# Designing a minibinder against a Chitinophaga LTXXQ motif family protein

The starting design was a 64-residue minibinder with three helices, modelled against an LTXXQ motif family protein from Chitinophaga. The target sequence may represent one domain of that protein.

Target: MNRKTTALIITAFFLFIGSSFAQDSKKEQGAKALTDTMKTQLSLNDDQYKQVYDINLDFISKVASVKQDGDSKMAKFKKLKSIDGDRDAALKKVLTDDQFKDFQAYKQENRKEMKARFRKQ

Starting design: MSEEELKALRRAILQFVDRLLAALDAIENGEPPSPPFIGIMQNIPGDEYDEYEEELEELDEEEE

Computed backbone of the complex, before any changes:
């Protein structure tokens, strides 16, 4: 193989990898932020951290897909609710019962706040 | 639920969707994750939609 042929193959491979890596890096930053917060809130161990990170990355990817579809906002909310329910089910398998109860308690407080907001309108 | 309360719930849901999608858009545009991003992505409300799904879909007709 001559040097020109070798250089072309390497250049094409690098361009493909670079493009894919840049897209994943943005979603990974979001997943890391979510998971770092949950680690502090729930006292995640290292194995739980890895699994929760993967769950959060999948969650962000699905939310990004909903953002780009042409549905009405109410239809998008229905999809977001389903995606959130899938995340909760996955978290339940990874978290201890006490950690999951703490996570649910945090979500319950936000539901109370949302109800108060729409009643004030 | 009264019609006024149902309309207020619908508006709150639409505002939530706007805030969530804007938070995601900021991350995709390279802004660092912030406490509002974490809070809204972690706490998607769902039970209110389930309770009033048919009524909310009827109101959604009025949008388009």
């Amino acid at each position: 193989m001559n040097r020109k042929t070798t250089a072309l193959i390497i250049t094409a491979f690098f361009l493909f990898i670079g493009s894919s890596f840049a897209q994943d890096s943005k979603k990974e930053q979001g997943a890391k932020a979510l998971t770092d917060t949950m680690k502090t809130q729930l006292s995640l161990n290292d194995d739980q951290y890895k699994q929760v990170y993967d769950i959060n990355l999948d969650f962000i990817s699905k939310v990004a897909s909903v953002k780009q579809d042409g549905d009405s906002k109410m239809a998008k909310f229905k999809k977001l609710k389903s995606i959130d329910g899938d995340r909760d089910a996955a978290l339940k398998k990874v978290l201890t019962d006490d950690q999951f109860k703490d996570f649910q308690a945090y979500k319950q407080e936000n539901r109370k706040e949302m109800k108060a907001r729409f009643r004030k309108q | 639920m009264s019609e006024e309360e149902l309309k207020a719930l619908r508006r709150a849901i639409l505002q939530f969707v706007d805030r969530l999608l804007a938070a995601l858009d900021a991350i995709e545009n390279g802004e660092p994750p912030s406490p509002p991003f974490i809070g809204i992505m972690q706490n998607i409300p769902g039970d209110e939609y389930d309770e009033y799904e048919e009524e909310l879909e009827e109101l959604d007709e009025e949008e388009e």

All structures here were computed, and each effect on binding was judged from a predicted interface, not measured.

The binder's first helix lay along target Met74, Phe77, Leu80 and Val63, with its Asp18, Asp25 and Glu28 paired to target lysines. Its second helix met target Leu34, Phe59 and Arg87, the following loop crossed target Phe77, and the acidic third helix faced target Lys78 and Lys81.

Each candidate carried one or more swaps in the binder and was compared with the parent sequence, meaning the best design up to that point.

## Arg10→Phe, Leu14→Lys, Gly39→Arg and Gln42→Asn

Upon these four swaps, the complex was predicted to form more readily, and the candidate became the parent sequence. Phe10 packed on target Met74, which Arg10 had only grazed, while Lys14 left that methionine but stayed against target Lys73. Arg39 added a faint contact with target Asn110. Asn42 hydrogen-bonded to target Arg87, as the glutamine's backbone had, but gave up target Gln41 and Phe103. An aromatic ring suits a methionine surface, though no swap could be credited individually.

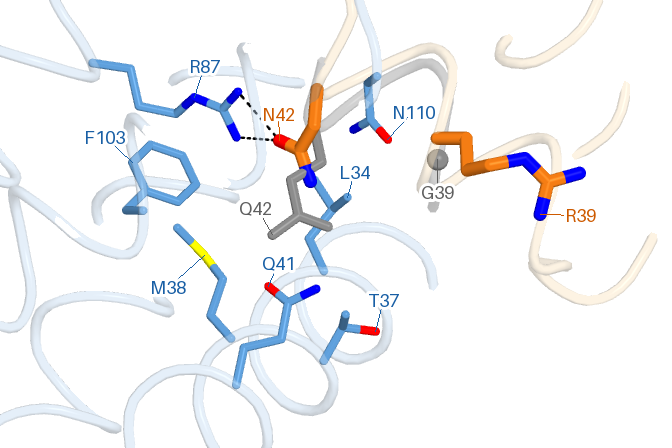
Gln42→Asn and Gly39→Arg near target Gln41, Arg87, Phe103 and Asn110, with old side chains gray, new ones orange and target residues blue. In every panel, a dashed line is a polar contact in that particular model; the text counts only contacts that most of the models share.

## Gln15→His, Leu20→Tyr, Leu24→Ile and Pro45→Gln

With these swaps in the sequence, predicted affinity was lower. Pro45 had rested on target Phe77 and Met114, whereas Gln45 lay against target Arg111. His15 lost a marginal contact, Tyr20 added target Val63, and Ile24 kept the leucine's partners. Removing a nonpolar ring from a hydrophobic patch may have contributed.

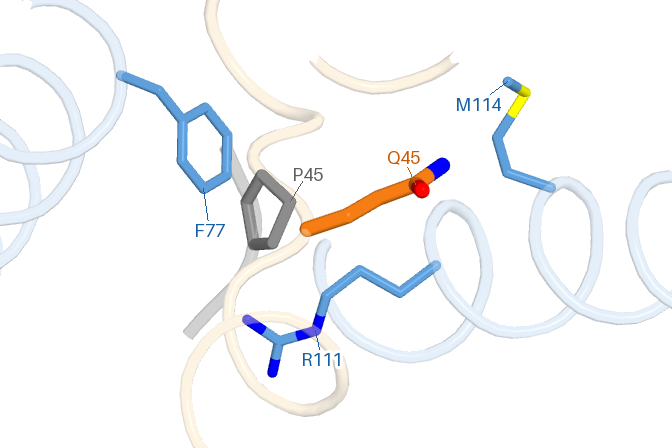
Pro45→Gln with target Phe77, Arg111 and Met114.

## Pro45→Leu and Leu56→Ile

Carrying this pair, the modelled complex appeared much less stable than with the parent sequence. Leu45 kept target Phe77 and traded target Met114 for Lys115 and Phe118, while Ile56 still touched target Met74. Hydrophobicity at position 45 was thus no guarantee. Proline's rigidity may have shaped the loop, although isoleucine could also have unsettled the third helix.

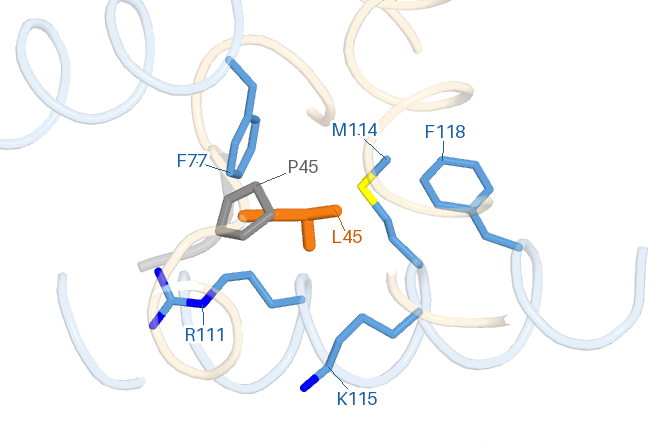
Pro45→Leu with target Phe77, Met114, Lys115 and Phe118.

## Pro36→Glu

The Pro36→Glu candidate was predicted to be about as good a binder as the parent sequence, and the swap was not kept. Neither side chain made a lasting contact with the target, which probably explained the tolerance.

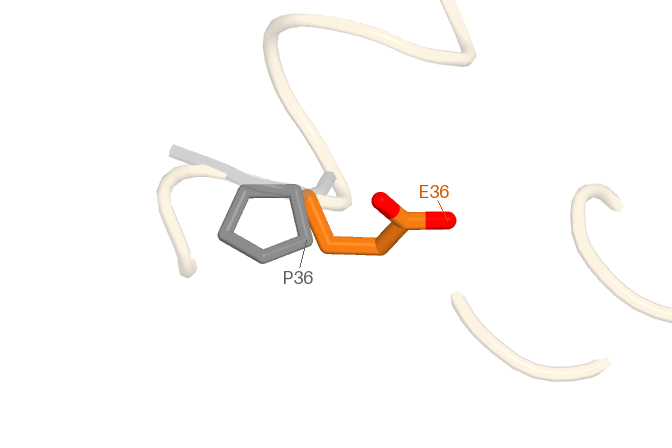
Pro36→Glu, with no target residue near enough to draw.

## Ile13→Leu and Ile27→Val

For this candidate, computed affinity was higher, and both swaps entered the parent sequence. Leu13 retained target Met74 and Phe77 and also reached Met114. The smaller Val27 only brushed target Lys26, where isoleucine had packed. Elsewhere, binder Val17 gained target Leu80, and binder Asp60 bonded to the backbone of target Met74. Leucine's shape and preference for helices may have helped, but the swaps were not separated.

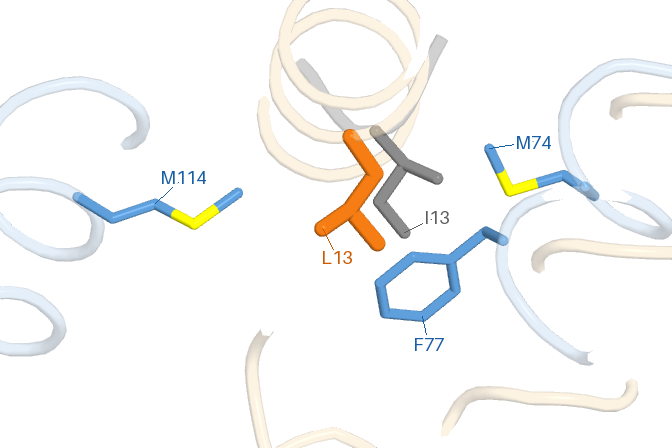
Ile13→Leu with target Met74, Phe77 and Met114.

## Met1→Arg, Leu9→Lys, Gly30→Asn and Met41→Leu

After these swaps, the complex was predicted to form far less readily. Binder Met1 and Leu9 had both covered target Phe118, and their charged replacements made no steady contact. Leu41 kept target Phe59 and gained Ile60, but lost target Leu34 and the backbone hydrogen bond to target Arg87. Asn30 changed little. Either set of losses could have mattered.

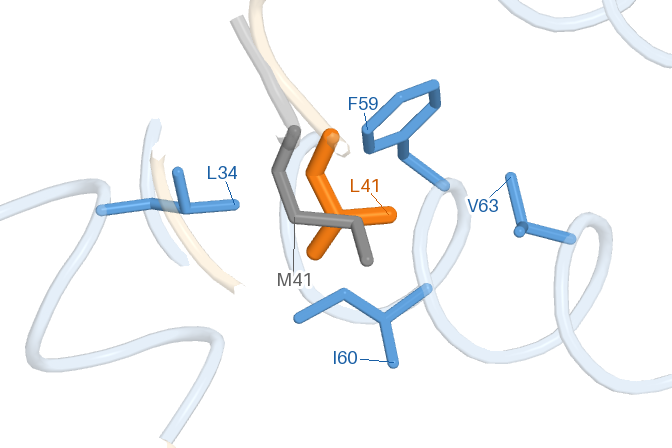
Met41→Leu with target Leu34, Phe59, Ile60 and Val63.

## Leu9→Gly

Once Leu9→Gly was in the sequence, expected affinity fell. Glycine scarcely reached target Phe118, and binder Asp60 lost its hydrogen bond to target Met74. The cost may have come from lost packing, from glycine's tendency to loosen a helix, or both.

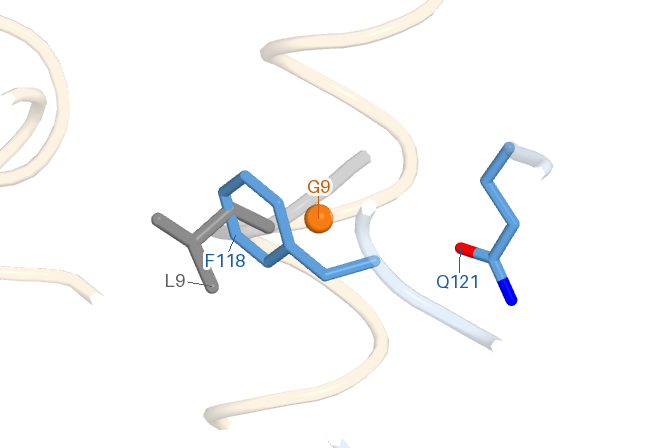
Leu9→Gly with target Phe118 and Gln121.

## Phe16→Tyr and Met41→Phe

With these two swaps, the predicted complex looked far less stable. Tyr16 packed on target Met114 as phenylalanine had. Phe41 kept the methionine's contacts and added target Ile60 and Val63, while binder Leu13 lost target Met114. The contacts offered little explanation for so large a drop.

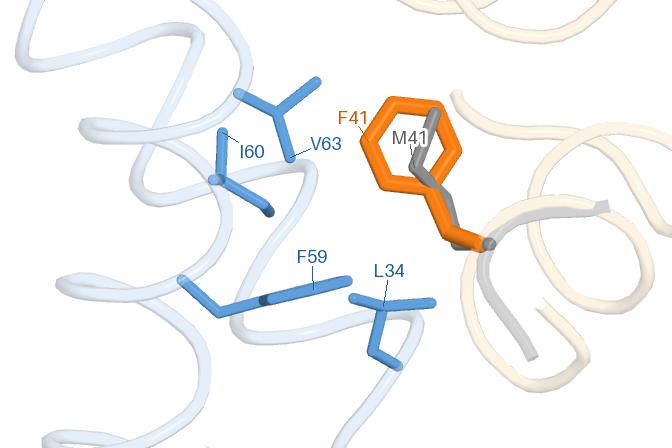
Met41→Phe with target Leu34, Phe59, Ile60 and Val63.

## Val17→Phe and Gly30→Gln

This candidate was modelled as a much worse binder than the parent sequence. Phe17 added target Lys73 and Lys76 to valine's partners, target Phe77 and Leu80, and Gln30 packed on target Lys26. However, binder Asp18 stopped packing on target Lys73, and binder Glu28 lost its salt bridge to target Lys27. The larger ring may have displaced the first helix, or the loop may have needed glycine's flexibility.

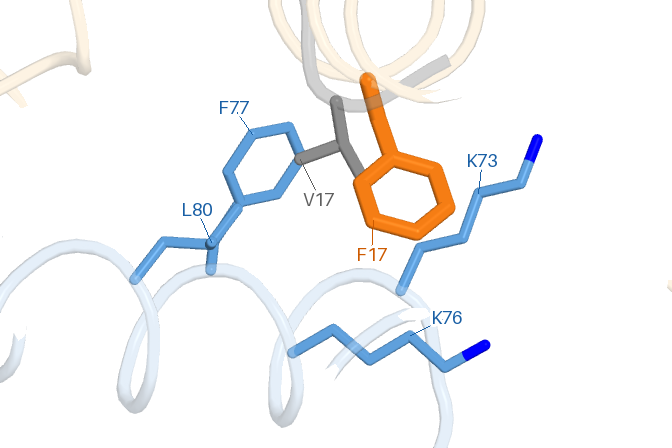
Val17→Phe with target Lys73, Lys76, Phe77 and Leu80.

## Glu28→Arg

For Glu28→Arg, predicted affinity was lower than for the parent sequence. Glutamate had formed salt bridges with target Lys27 and Lys67, whereas arginine only skimmed target Lys26 and Lys67. Placing a positive charge among these lysines probably turned attraction into repulsion.

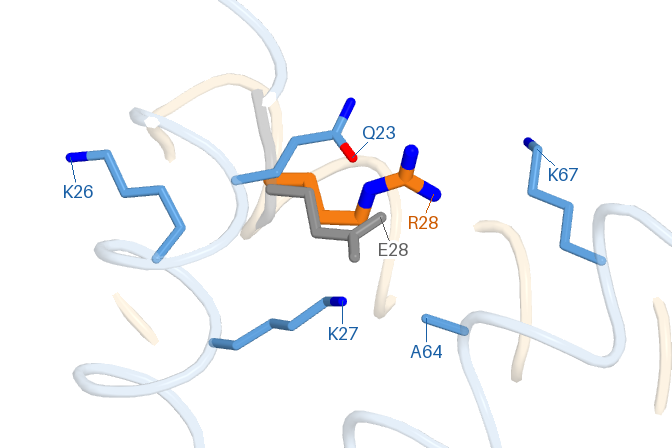
Glu28→Arg with target Lys26, Lys27 and Lys67.

## Glu5→Ile, Leu21→Glu, Asp25→Arg and Pro45→Trp

Upon these swaps, the modelled complex formed much less readily. Glu21 stayed on target Lys67 and gained a salt bridge to target Lys76, but Arg25 gave up the aspartate's bridge to target Lys67. Trp45 left target Phe77 and lay against target Arg111, Met114 and Phe118. Ile5 lost only glancing contacts. The charge reversal at 25 and the loss of proline were both plausible causes.

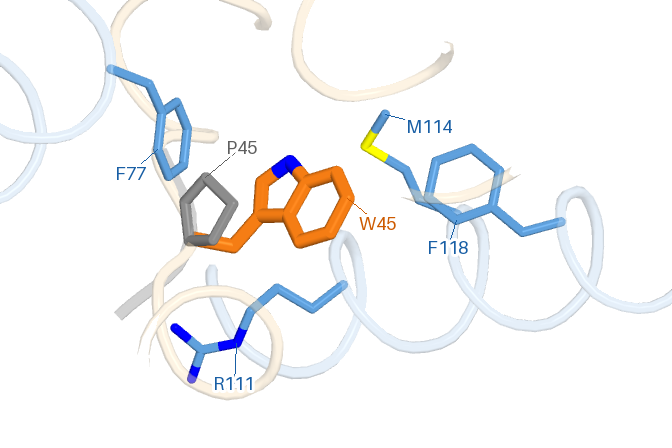
Pro45→Trp with target Phe77, Arg111, Met114 and Phe118.

## Phe16→Tyr and Asn43→His

With this pair in place, computed affinity was far lower. Tyr16 again stayed on target Met114, and His43 added a hydrogen bond to the existing packing on target Asn110, so the contacts did not explain the result. Both candidates containing Tyr16 fared badly, hinting that its hydroxyl was poorly accommodated.

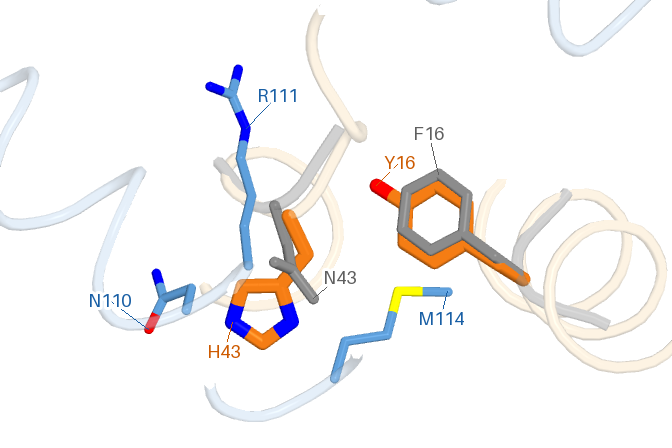
Asn43→His and Phe16→Tyr with target Asn110, Arg111 and Met114.

## Leu13→Asp, Leu21→Phe, Val27→Ile and Asn42→Gln

Carrying these swaps, the complex appeared far less stable in the prediction. Asp13 kept only target Phe77, losing both methionines, and Gln42 exchanged the hydrogen bond to target Arg87 for loose contacts. Phe21 spread onto target Val66, Lys76 and Leu80, and Ile27 regained target Lys26. Since Ile27 and Gln42 restored starting residues, the charge in the hydrophobic patch at 13 was a likelier suspect, though it was not tested alone.

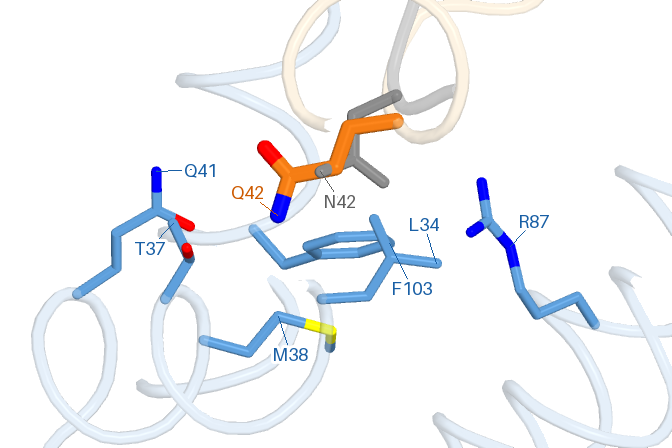
Asn42→Gln with target Leu34, Thr37, Gln41 and Arg87.

## Met41→Phe

On its own, Met41→Phe gave a worse predicted binder than the parent sequence. The ring kept target Leu34 and Phe59 and added Val63, but the backbone hydrogen bond to target Arg87 disappeared. Flexible methionine may have fitted this pocket better than either phenylalanine or leucine. The drop was smaller than when Tyr16 was also present, suggesting that tyrosine carried a cost of its own.

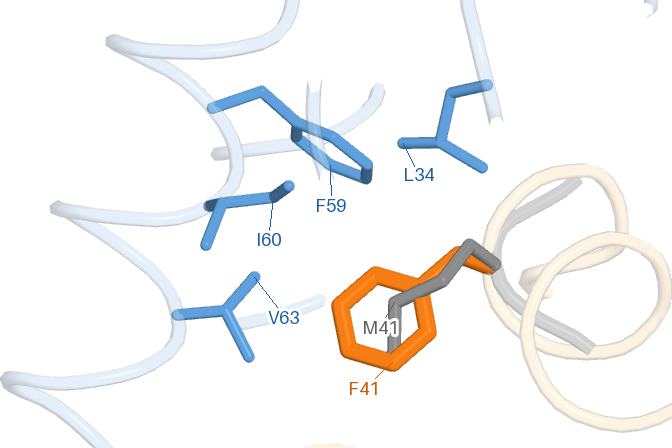
Met41→Phe with target Leu34, Phe59, Ile60 and Val63.

## Arg19→Trp, Phe37→Pro, Ile38→Gln and Glu53→Trp

For this candidate, expected affinity was far lower, and no reliable binding arrangement emerged, so new contacts could not be read. Binder Phe37 and Ile38 had covered target Gly30, Ala33, Leu34 and Thr37. Binder Glu53 had lain against target Lys78, and binder Arg19 near the like-charged target Arg117. Proline and glutamine may have disrupted the second helix's hydrophobic face.

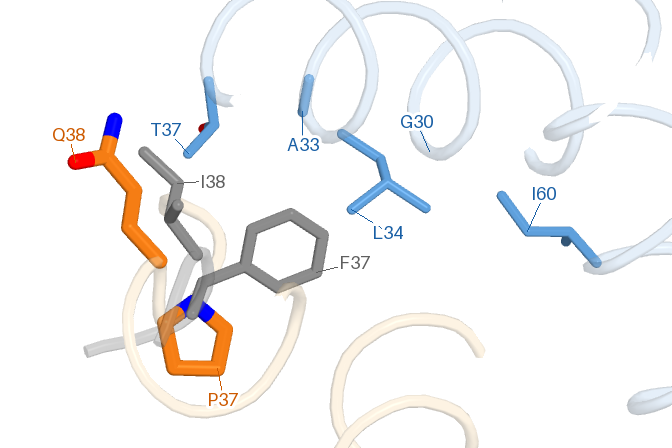
Ile38→Gln and Phe37→Pro with target Gly30, Ala33, Leu34 and Thr37.

## Asn43→Ala

Upon Asn43→Ala, the complex was predicted to form more readily, and the swap was kept. Alanine packed on target Asn110 as asparagine had. Binder Phe16 and Arg19 gained target Phe118 as binder Leu9 left it, and binder Gln15 packed on target Gln121. Binder Leu13 and Phe16 lost target Met114, so those contacts were apparently dispensable. A small side chain may have let the loop settle more comfortably.

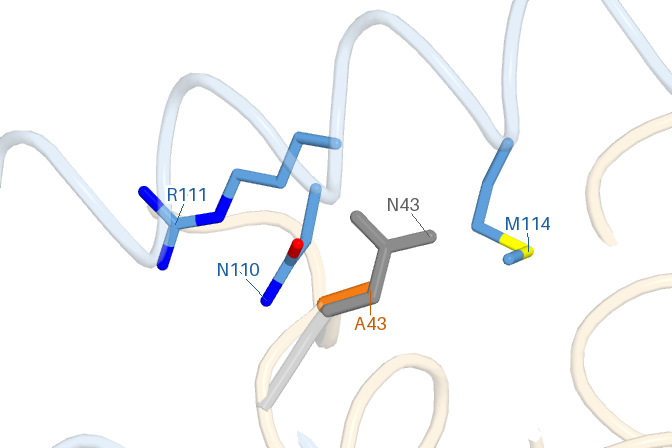
Asn43→Ala with target Asn110, Arg111 and Met114.

## The final design

The Asn43→Ala candidate was the best overall, with a confidently modelled interface and far better predicted binding than the starting design. It carried Arg10→Phe, Ile13→Leu, Leu14→Lys, Ile27→Val, Gly39→Arg, Gln42→Asn and Asn43→Ala.

Final design: MSEEELKALFRALKQFVDRLLAALDAVENGEPPSPPFIRIMNAIPGDEYDEYEEELEELDEEEE

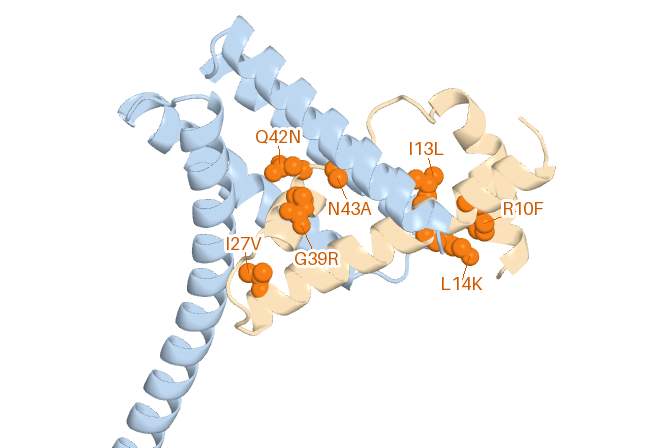
The whole final complex, with the target pale blue, the binder pale orange and side chains that differ from the start as orange spheres.

## What the target wants from a binder

The predictions favored a hydrophobic first-helix face: binder Phe10, Leu13, Val17, Leu20 and Leu24 against target Met74, Phe77, Leu80 and Val63, with binder Phe16 by target Phe118. They also favored nonpolar Phe37 and Ile38 near target Leu34, and flexible Met41 on target Phe59. Around the binder's loop, the preferred set was Asn42 bonded to target Arg87, a small residue at 43, Ile44 on target Phe59 and Leu80, and Pro45 on target Phe77. Acidic residues at binder positions 18, 25, 28, 50, 53 and 57 complemented the target's lysines.

Single swaps argued against glycine at binder position 9, a positive charge at 28 and phenylalanine at 41. Combined swaps cautioned, less certainly, against a charge at 13, tyrosine at 16, bulk at 17, arginine at 25, and replacing Phe37, Ile38 or Pro45. Larger side chains often touched more of the target without improving predicted binding.